# Designing a minibinder for a bacterial effector binding domain

A tryptophan on a β-strand marks this binding site, which spreads over strands, helices and loops and mixes aromatic side chains with acidic ones. The target is the effector binding domain of a bacterial transcription activator from the Terrabacteria group, and the binder is a 67-residue miniprotein with three helices. All structures and binding effects here come from computation rather than experiment.

Target sequence: MNYRIETKEAFRIVGKSFPLSREIEQNFSEVPQMWQGAVLDGSLEKMISLMNREPQGVLGVSACSDDEEWRYYIAVSSSAEIDNSLEEYTIPSCTWAIFPGAGTGKSIQELEKRIVTEWLPTSGYEFTYGPDVEVYFNPDPQNTVYEVWIPVKKKQA

Starting binder: MDEDEDDFYYFSFIFFFIQQALRNMSKEEAVEFFRRLVEVAFPDDDEDDNDELLDKLIELSDEYYNR

Predicted complex (target, then binder):
């Protein structure tokens, strides 16, 4: 399984955010609608025009606020000024396990299963607290190039 | 009509849910949550594949809660 480990500074993202439900089945039906809505209402095109920092892609980010609120972000990394139609969030400094992939949504699901079943048990790393990031380098639904970013730390001996 | 576009919008946030369960639930609650998560996230996968994933999540929780 291809992967790399990178320690990155905190970085700003700008985009749209949505609440995630504790009724988890709702999220699996609603998050695709969030993406479709961002395409149809022009906000995805707007945030892409603001993309000017690494990682250079459209991001799907799952995060927990200090108030224990679960939120999903559709966003880009950017230093640009934004109007009140967009929101900002700061992804914290952390060490990431980064898994590149390509294909459709099924390929992402298979990669995420293999990360849990094949990689994590033998990697010498464990999950840490932090957001879960998916980076989409080209928004092509039939041939997406992407990365899955997971916050990790080395297991202590 | 746009059902064929579902693959572009198939995003998994399974790792976020795993971390939220491990940090905020008892071990017994987390195992029940993982059972539900696998069922909901991979409804079209066969039972053997889902059982393997669930077994690995249970092993992960054992390591976490025994630390």
């Amino acid at each position: 399984m291809n992967y790399r480990i990178e320690t990155k500074e905190a970085f700003r993202i700008v985009g749209k955010s949505f609440p995630l439900s504790r009724e988890i089945e709702q999220n699996f039906s609603e998050v695709p609608q969030m993406w479709q809505g961002a395409v149809l209402d022009g906000s995805l095109e707007k945030m892409i025009s603001l993309m000017n920092r690494e990682p250079q892609g459209v991001l799907g980010v799952s995060a927990c606020s200090d108030d224990e609120e679960w939120r999903y972000y559709i966003a880009v990394s950017s230093s640009a000024e934004i109007d009140n139609s967009l929101e900002e969030y700061t992804i914290p400094s952390c060490t990431w396990a980064i898994f590149p992939g390509a294909g459709t949504g099924k390929s992402i699901q298979e990669l995420e299963k293999r990360i849990v079943t094949e990689w994590l048990p033998t990697s010498g790393y464990e999950f840490t607290y932090g957001p879960d990031v998916e980076v989409y380098f080209n928004p092509d639904p039939q041939n997406t190039v992407y990365e899955v970013w997971i916050p990790v730390k080395k297991k202590q001996a | 009509m746009d059902e064929d576009e579902d693959d572009f919008y198939y995003f998994s946030f399974i790792f976020f849910f795993i971390q939220q369960a491990l940090r905020n639930m008892s071990k017994e609650e987390a195992v029940e949550f993982f059972r539900r998560l696998v069922e909901v996230a991979f409804p079209d996968d066969d039972e053997d594949d889902n059982d393997e994933l669930l077994d690995k999540l249970i092993e992960l929780s054992d390591e976490y809660y025994n630390r």

Each mutant is made from the baseline, the best design so far, and its substitutions are dropped unless it becomes the new baseline. Target residues are identified as such; all others belong to the binder.

## Mutant 1

Problem: What follows from Q19->R in helix 1 and K56->H in helix 3?

Solution: The mutant is predicted to bind more tightly and becomes the baseline. Like the glutamine, R19 lies against target F127, but it also reaches target P151, hydrogen-bonds to the backbone of target T128 and G130, and forms a salt bridge with target D132. H56 stays against target T117 and adds a hydrogen bond to its backbone. Either set of polar contacts could explain the gain.

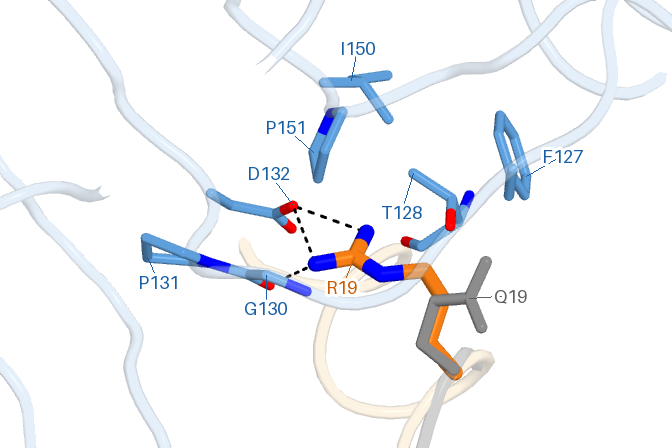
Q19->R near target F127, T128, G130 and D132, with the old side chain gray, the new one orange and target residues blue. These views use one predicted model apiece and draw its polar contacts as dashes; only those that persist from model to model count as bonds in the text.

## Mutant 2

Problem: How do R23->L in helix 1 and L37->A in helix 2 fare?

Solution: The modelled interface deteriorates sharply. L23 keeps the arginine's contact with target Y129. However, L37 rested against target I24 and F28, whereas A37 only grazes I24, and F33 loses that partner too. Uncovering this hydrophobic patch is a likely cause.

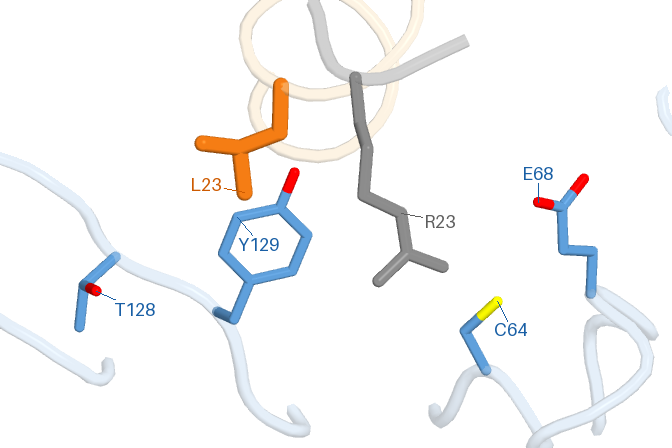
R23->L beside target T128 and Y129.

## Mutant 3

Problem: What is the effect of S12->A in helix 1 with L37->F in helix 2?

Solution: Binding is predicted to be weaker. Alanine has no hydroxyl, and position 12 loses both its side-chain hydrogen bond to target E112 and its backbone bond to target E134. F37 still covers target I24 and F28, so suspicion falls on the alanine, although the larger ring may contribute.

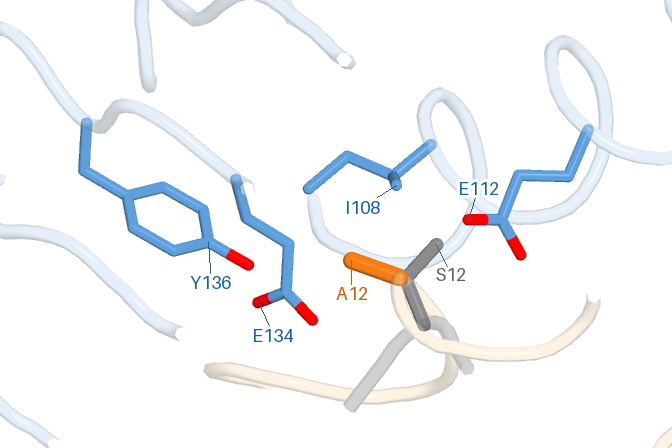
S12->A near target E112 and E134.

## Mutant 4

Problem: Do F15->Y in helix 1 and H56->T in helix 3 help or hurt?

Solution: The pair is predicted to be damaging. Y15 retains the phenylalanine's neighbours, including target I115, V116, F127 and I150, and bonds to the backbone of target E112, while S12 loses its bond to that glutamate. T56 gains contact with target V116 but gives up the bond to target T117. That loss, or a hydroxyl in largely nonpolar surroundings, may be responsible.

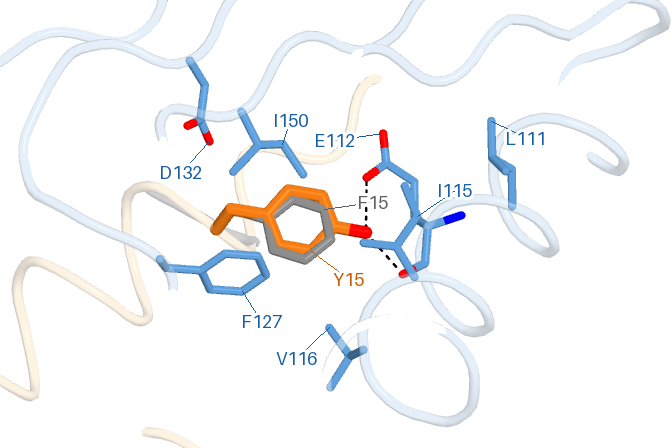
F15->Y among target E112, I115, V116, F127 and I150.

## Mutant 5

Problem: What happens with F17->W in helix 1 and L57->F in helix 3?

Solution: This mutant underperforms badly in silico. W17 keeps target I24, N27 and W70 as partners, and F57 keeps target V116. Elsewhere, the S12 backbone loses its bond to target E134, as does H56 to target T117, suggesting that the added bulk shifts the binder.

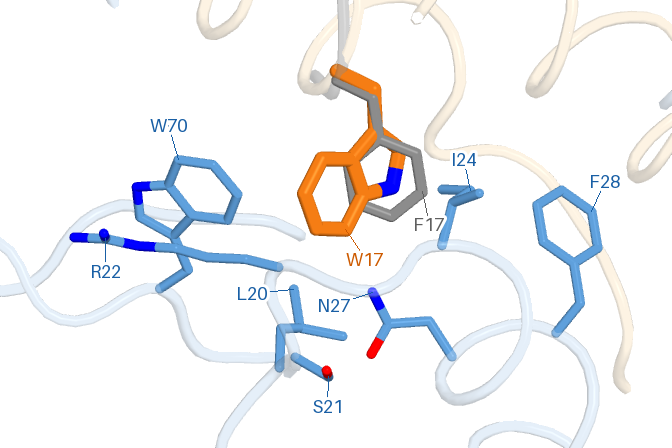
F17->W near target I24, N27 and W70.

## Mutant 6

Problem: Helix 1 receives F13->S, I14->H and R19->S. What results?

Solution: The modelled interface deteriorates. S13 trades ring contacts with target V31 and Y72 for a hydrogen bond to target S62. H14 adds a bond to target E112 and touches target F28. S19 meets only target Y129, losing the arginine's network. The new bonds apparently cannot repay what the large side chains supplied.

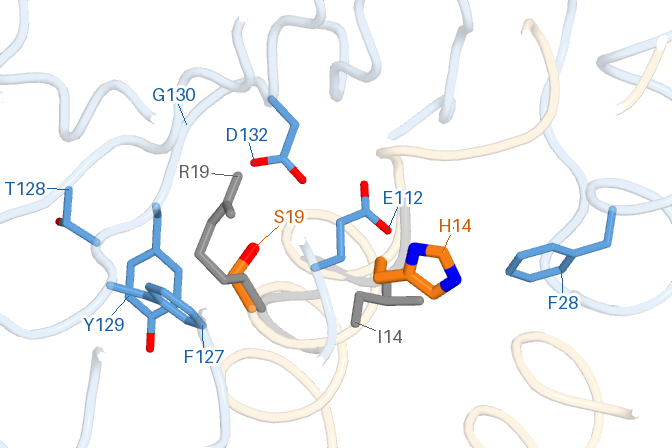
R19->S and I14->H with target F28, E112, Y129 and D132.

## Mutant 7

Problem: How does helix 1 respond to F15->M and R19->Y?

Solution: The mutant is predicted to bind more weakly. M15 touches the same residues as the phenylalanine. Y19 lies along target F127, T128 and Y129, bonding to the backbone of the last, but a neutral ring cannot replace the salt bridge to target D132. The missing charge is a plausible cause, though methionine may also fit less snugly.

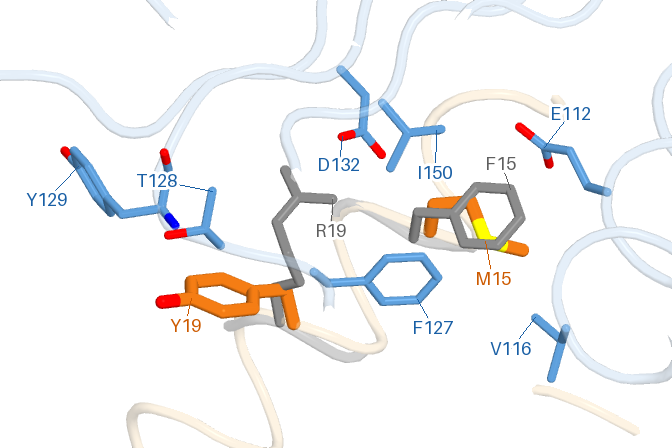
F15->M and R19->Y near target F127, Y129, D132 and I150.

## Mutant 8

Problem: What comes of E5->A in the N-terminal loop, Q20->T in helix 1 and F33->V in helix 2?

Solution: Together they are predicted to be very damaging. Position 5 has no lasting contact in either form, and T20 stays against target W70. The shorter V33 hardly reaches target I24, which the phenylalanine covered, and R36 loses its salt bridge to target E25. Helix 2 probably loosens its hold.

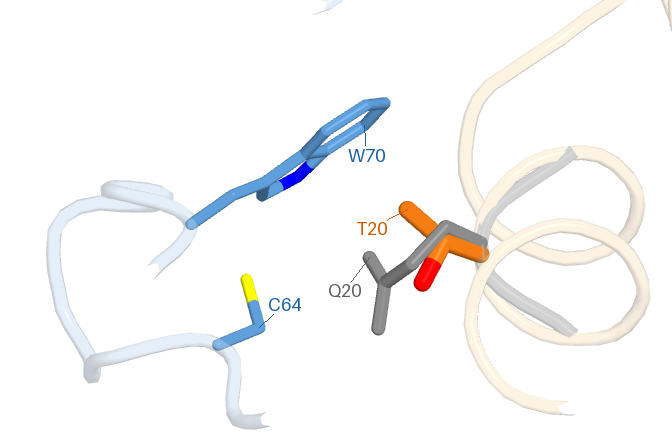
Q20->T beside target C64 and W70.

## Mutant 9

Problem: What do F16->I in helix 1 and D45->E in the loop after helix 2 do?

Solution: The mutant underperforms in silico. I16 still meets target S62, A63 and C64, but loses the ring's contact with target W70. E45 behaves like the aspartate, pairing with target K113 while sitting near the like charge of target E110. Lost aromatic packing seems the likelier explanation.

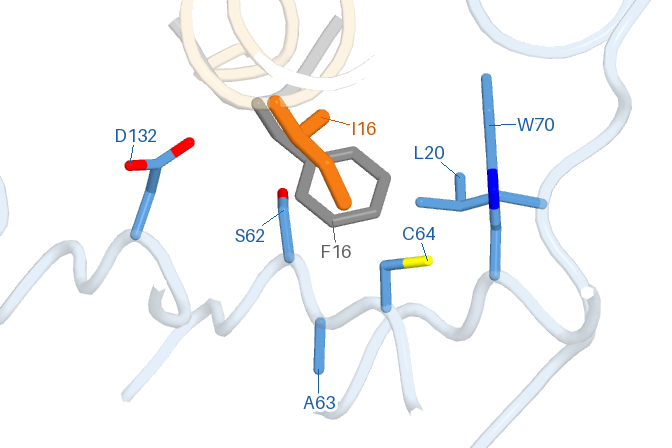
F16->I near target S62, A63, C64 and W70.

## Mutant 10

Problem: How do the loop substitutions Y10->H and F42->L compare with the baseline?

Solution: Predicted binding is weaker. H10 keeps its backbone hydrogen bond to target Y136 and now leans against that residue, while L42 retains target Q109 and K113. The contacts do not explain this result.

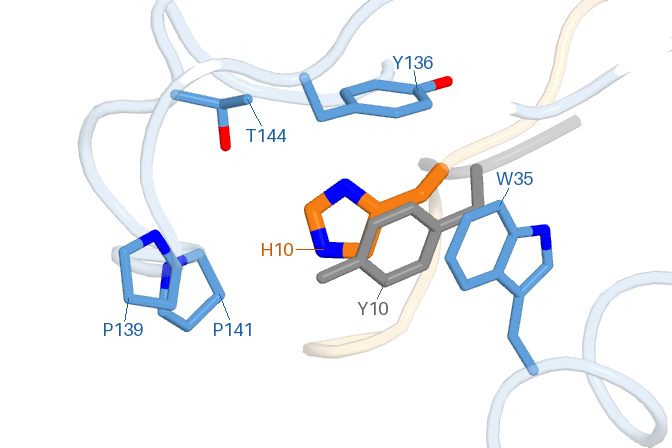
Y10->H near target W35, Y136 and P141.

## Mutant 11

Problem: What if F42->V in the loop after helix 2 accompanies L53->F in helix 3?

Solution: The combination is predicted to be damaging. F53 touches target K113 and V116, as the leucine did. V42 keeps target K113 but loses target Q109. Nearby, D45 loses its salt bridge and D44 approaches the acidic target E110, so the smaller valine may let the loop settle unfavorably.

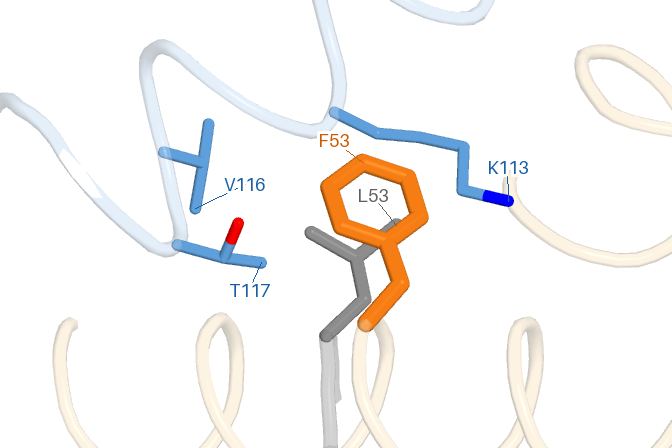
L53->F beside target K113, V116 and T117.

## Mutant 12

Problem: Y9->W in the N-terminal loop joins I14->V and Q20->A in helix 1. Which way does the prediction move?

Solution: The modelled interface deteriorates. Y9 only brushed target Y136, whereas W9 reaches target P32, W35, P139 and P141. A20 keeps target W70, but V14 nearly loses target E112, and S12 parts from target E134. The losses along helix 1 may outweigh the loop's gains.

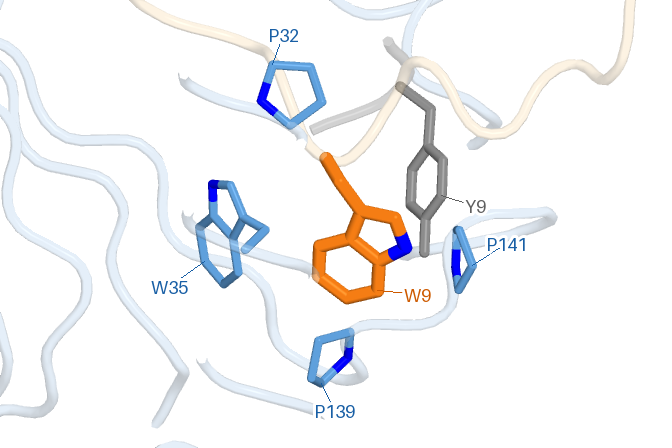
Y9->W near target P32, W35, P139 and P141, with the old binder laid onto the new pose.

## Mutant 13

Problem: What is predicted for R23->M in helix 1 with H56->L in helix 3?

Solution: This pair underperforms in silico. M23 stays on target Y129, adding a backbone bond to it and contact with target T128. L56 still touches target T117, but its side chain cannot hydrogen-bond, and L57 slips off target V116. As in mutant 4, removing the histidine's bond may be costly.

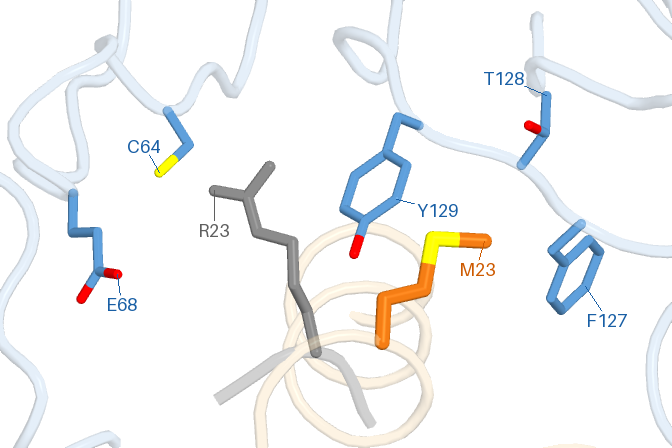
R23->M near target F127, T128 and Y129.

## Mutant 14

Problem: How do F11->A and I14->F in helix 1 fare with the loop substitution D45->S?

Solution: They are predicted to be advantageous, and all three enter the baseline. A11 gives up the ring's contacts with target F28 and V31, but touches target Y72 and bonds through its backbone to target E134. F14 remains against target E112. S45 replaces the salt bridge to target K113 with a hydrogen bond and removes a negative charge near target E110. A closer backbone approach and reduced repulsion may both help, but neither is isolated.

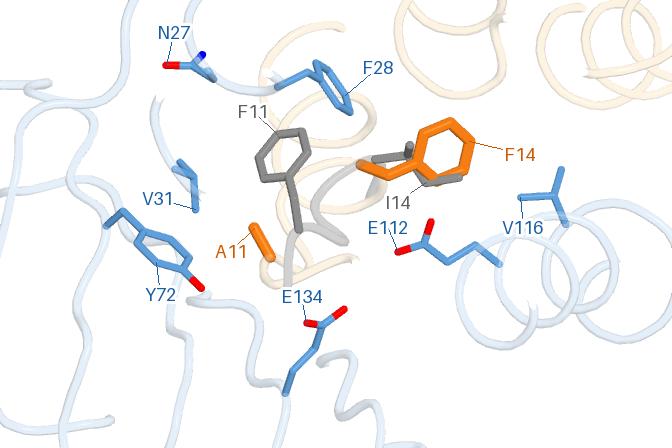
F11->A and I14->F with target F28, V31, Y72, E112 and E134.

## Mutant 15

Problem: What follows from F16->K and R19->V in helix 1, plus H56->T in helix 3?

Solution: The mutant is predicted to bind far more weakly. K16 reaches target D132 and the backbone of target G130, but abandons target L20, A63 and W70. V19 loses the arginine's salt bridge and hydrogen bonds, and T56 leaves target T117 for V116. Losing aromatic packing and polar anchors together probably explains the large drop.

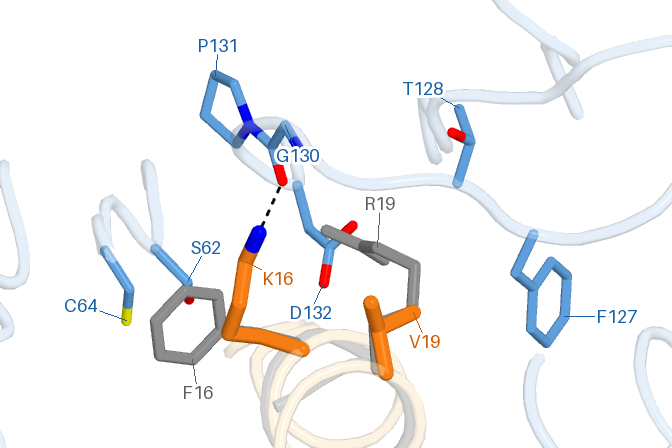
F16->K and R19->V near target S62, C64, G130 and D132.

## Mutant 16

Problem: What do D7->G and Y10->T do in the N-terminal loop?

Solution: The modelled interface improves, and both are kept. D7 had no stable partner, while G7 skims target G105, I108, Q109 and E112. T10 exchanges a backbone bond to target Y136 for contact with target F28. F8 gains target T104, G105 and I108, although F15, F17 and L60 shed some packing. A more flexible, less bulky loop plausibly seats F8 better.

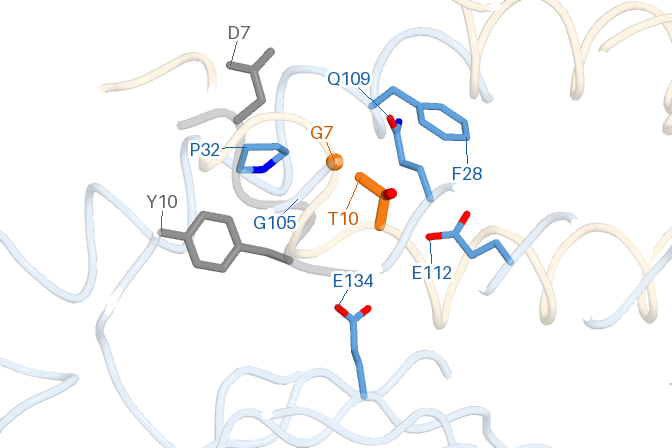
Y10->T and D7->G near target F28, G105, Q109 and E112, with the old binder laid onto the new pose.

## What the predictions favor

Mutant 16 is the best design and far outperforms the start in silico. It carries D7->G, Y10->T, F11->A, I14->F, Q19->R, D45->S and K56->H, and its interface is predicted with confidence.

Final binder: MDEDEDGFYTASFFFFFIRQALRNMSKEEAVEFFRRLVEVAFPDSDEDDNDELLDHLIELSDEYYNR

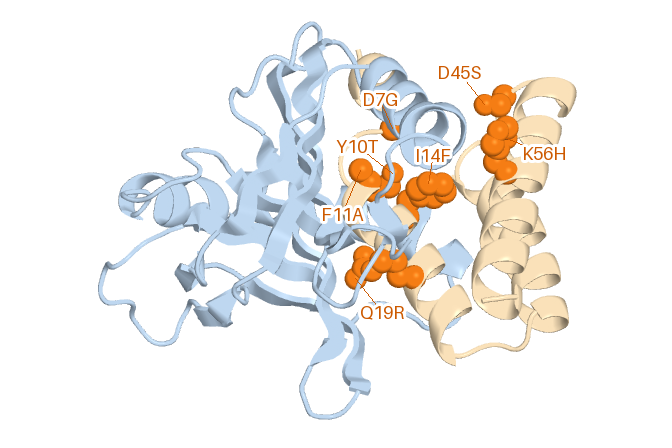
The final complex, with the target pale blue, the binder pale orange and side chains that differ from the start as orange spheres.

Because substitutions always came in groups, preferences at single positions are inferences. The predictions favor a phenylalanine core on helix 1: F13 against target V31 and Y72, F15 among target I115, F127 and I150, and F16 and F17 against target W70. From helix 2, the hydrophobic F33 and L37 cover the patch formed by target I24 and F28, with F42 beyond them on target Q109 and K113.

The favored polar anchors are serine at 12 beside target E134, arginine at 19 for target D132 and the nearby backbone, and histidine at 56 for the backbone of target T117. Small residues at 7, 10 and 11 accompany extensive packing by F8 and Y9, and a neutral hydrogen-bonding residue suits position 45.

The predictions disfavor stripping out the polar anchors, replacing the core phenylalanines, or shrinking positions 33, 37 and 42. Extra bulk at 17, 37, 53 or 57 brings those positions no new partners and appears only in mutants predicted to bind more weakly.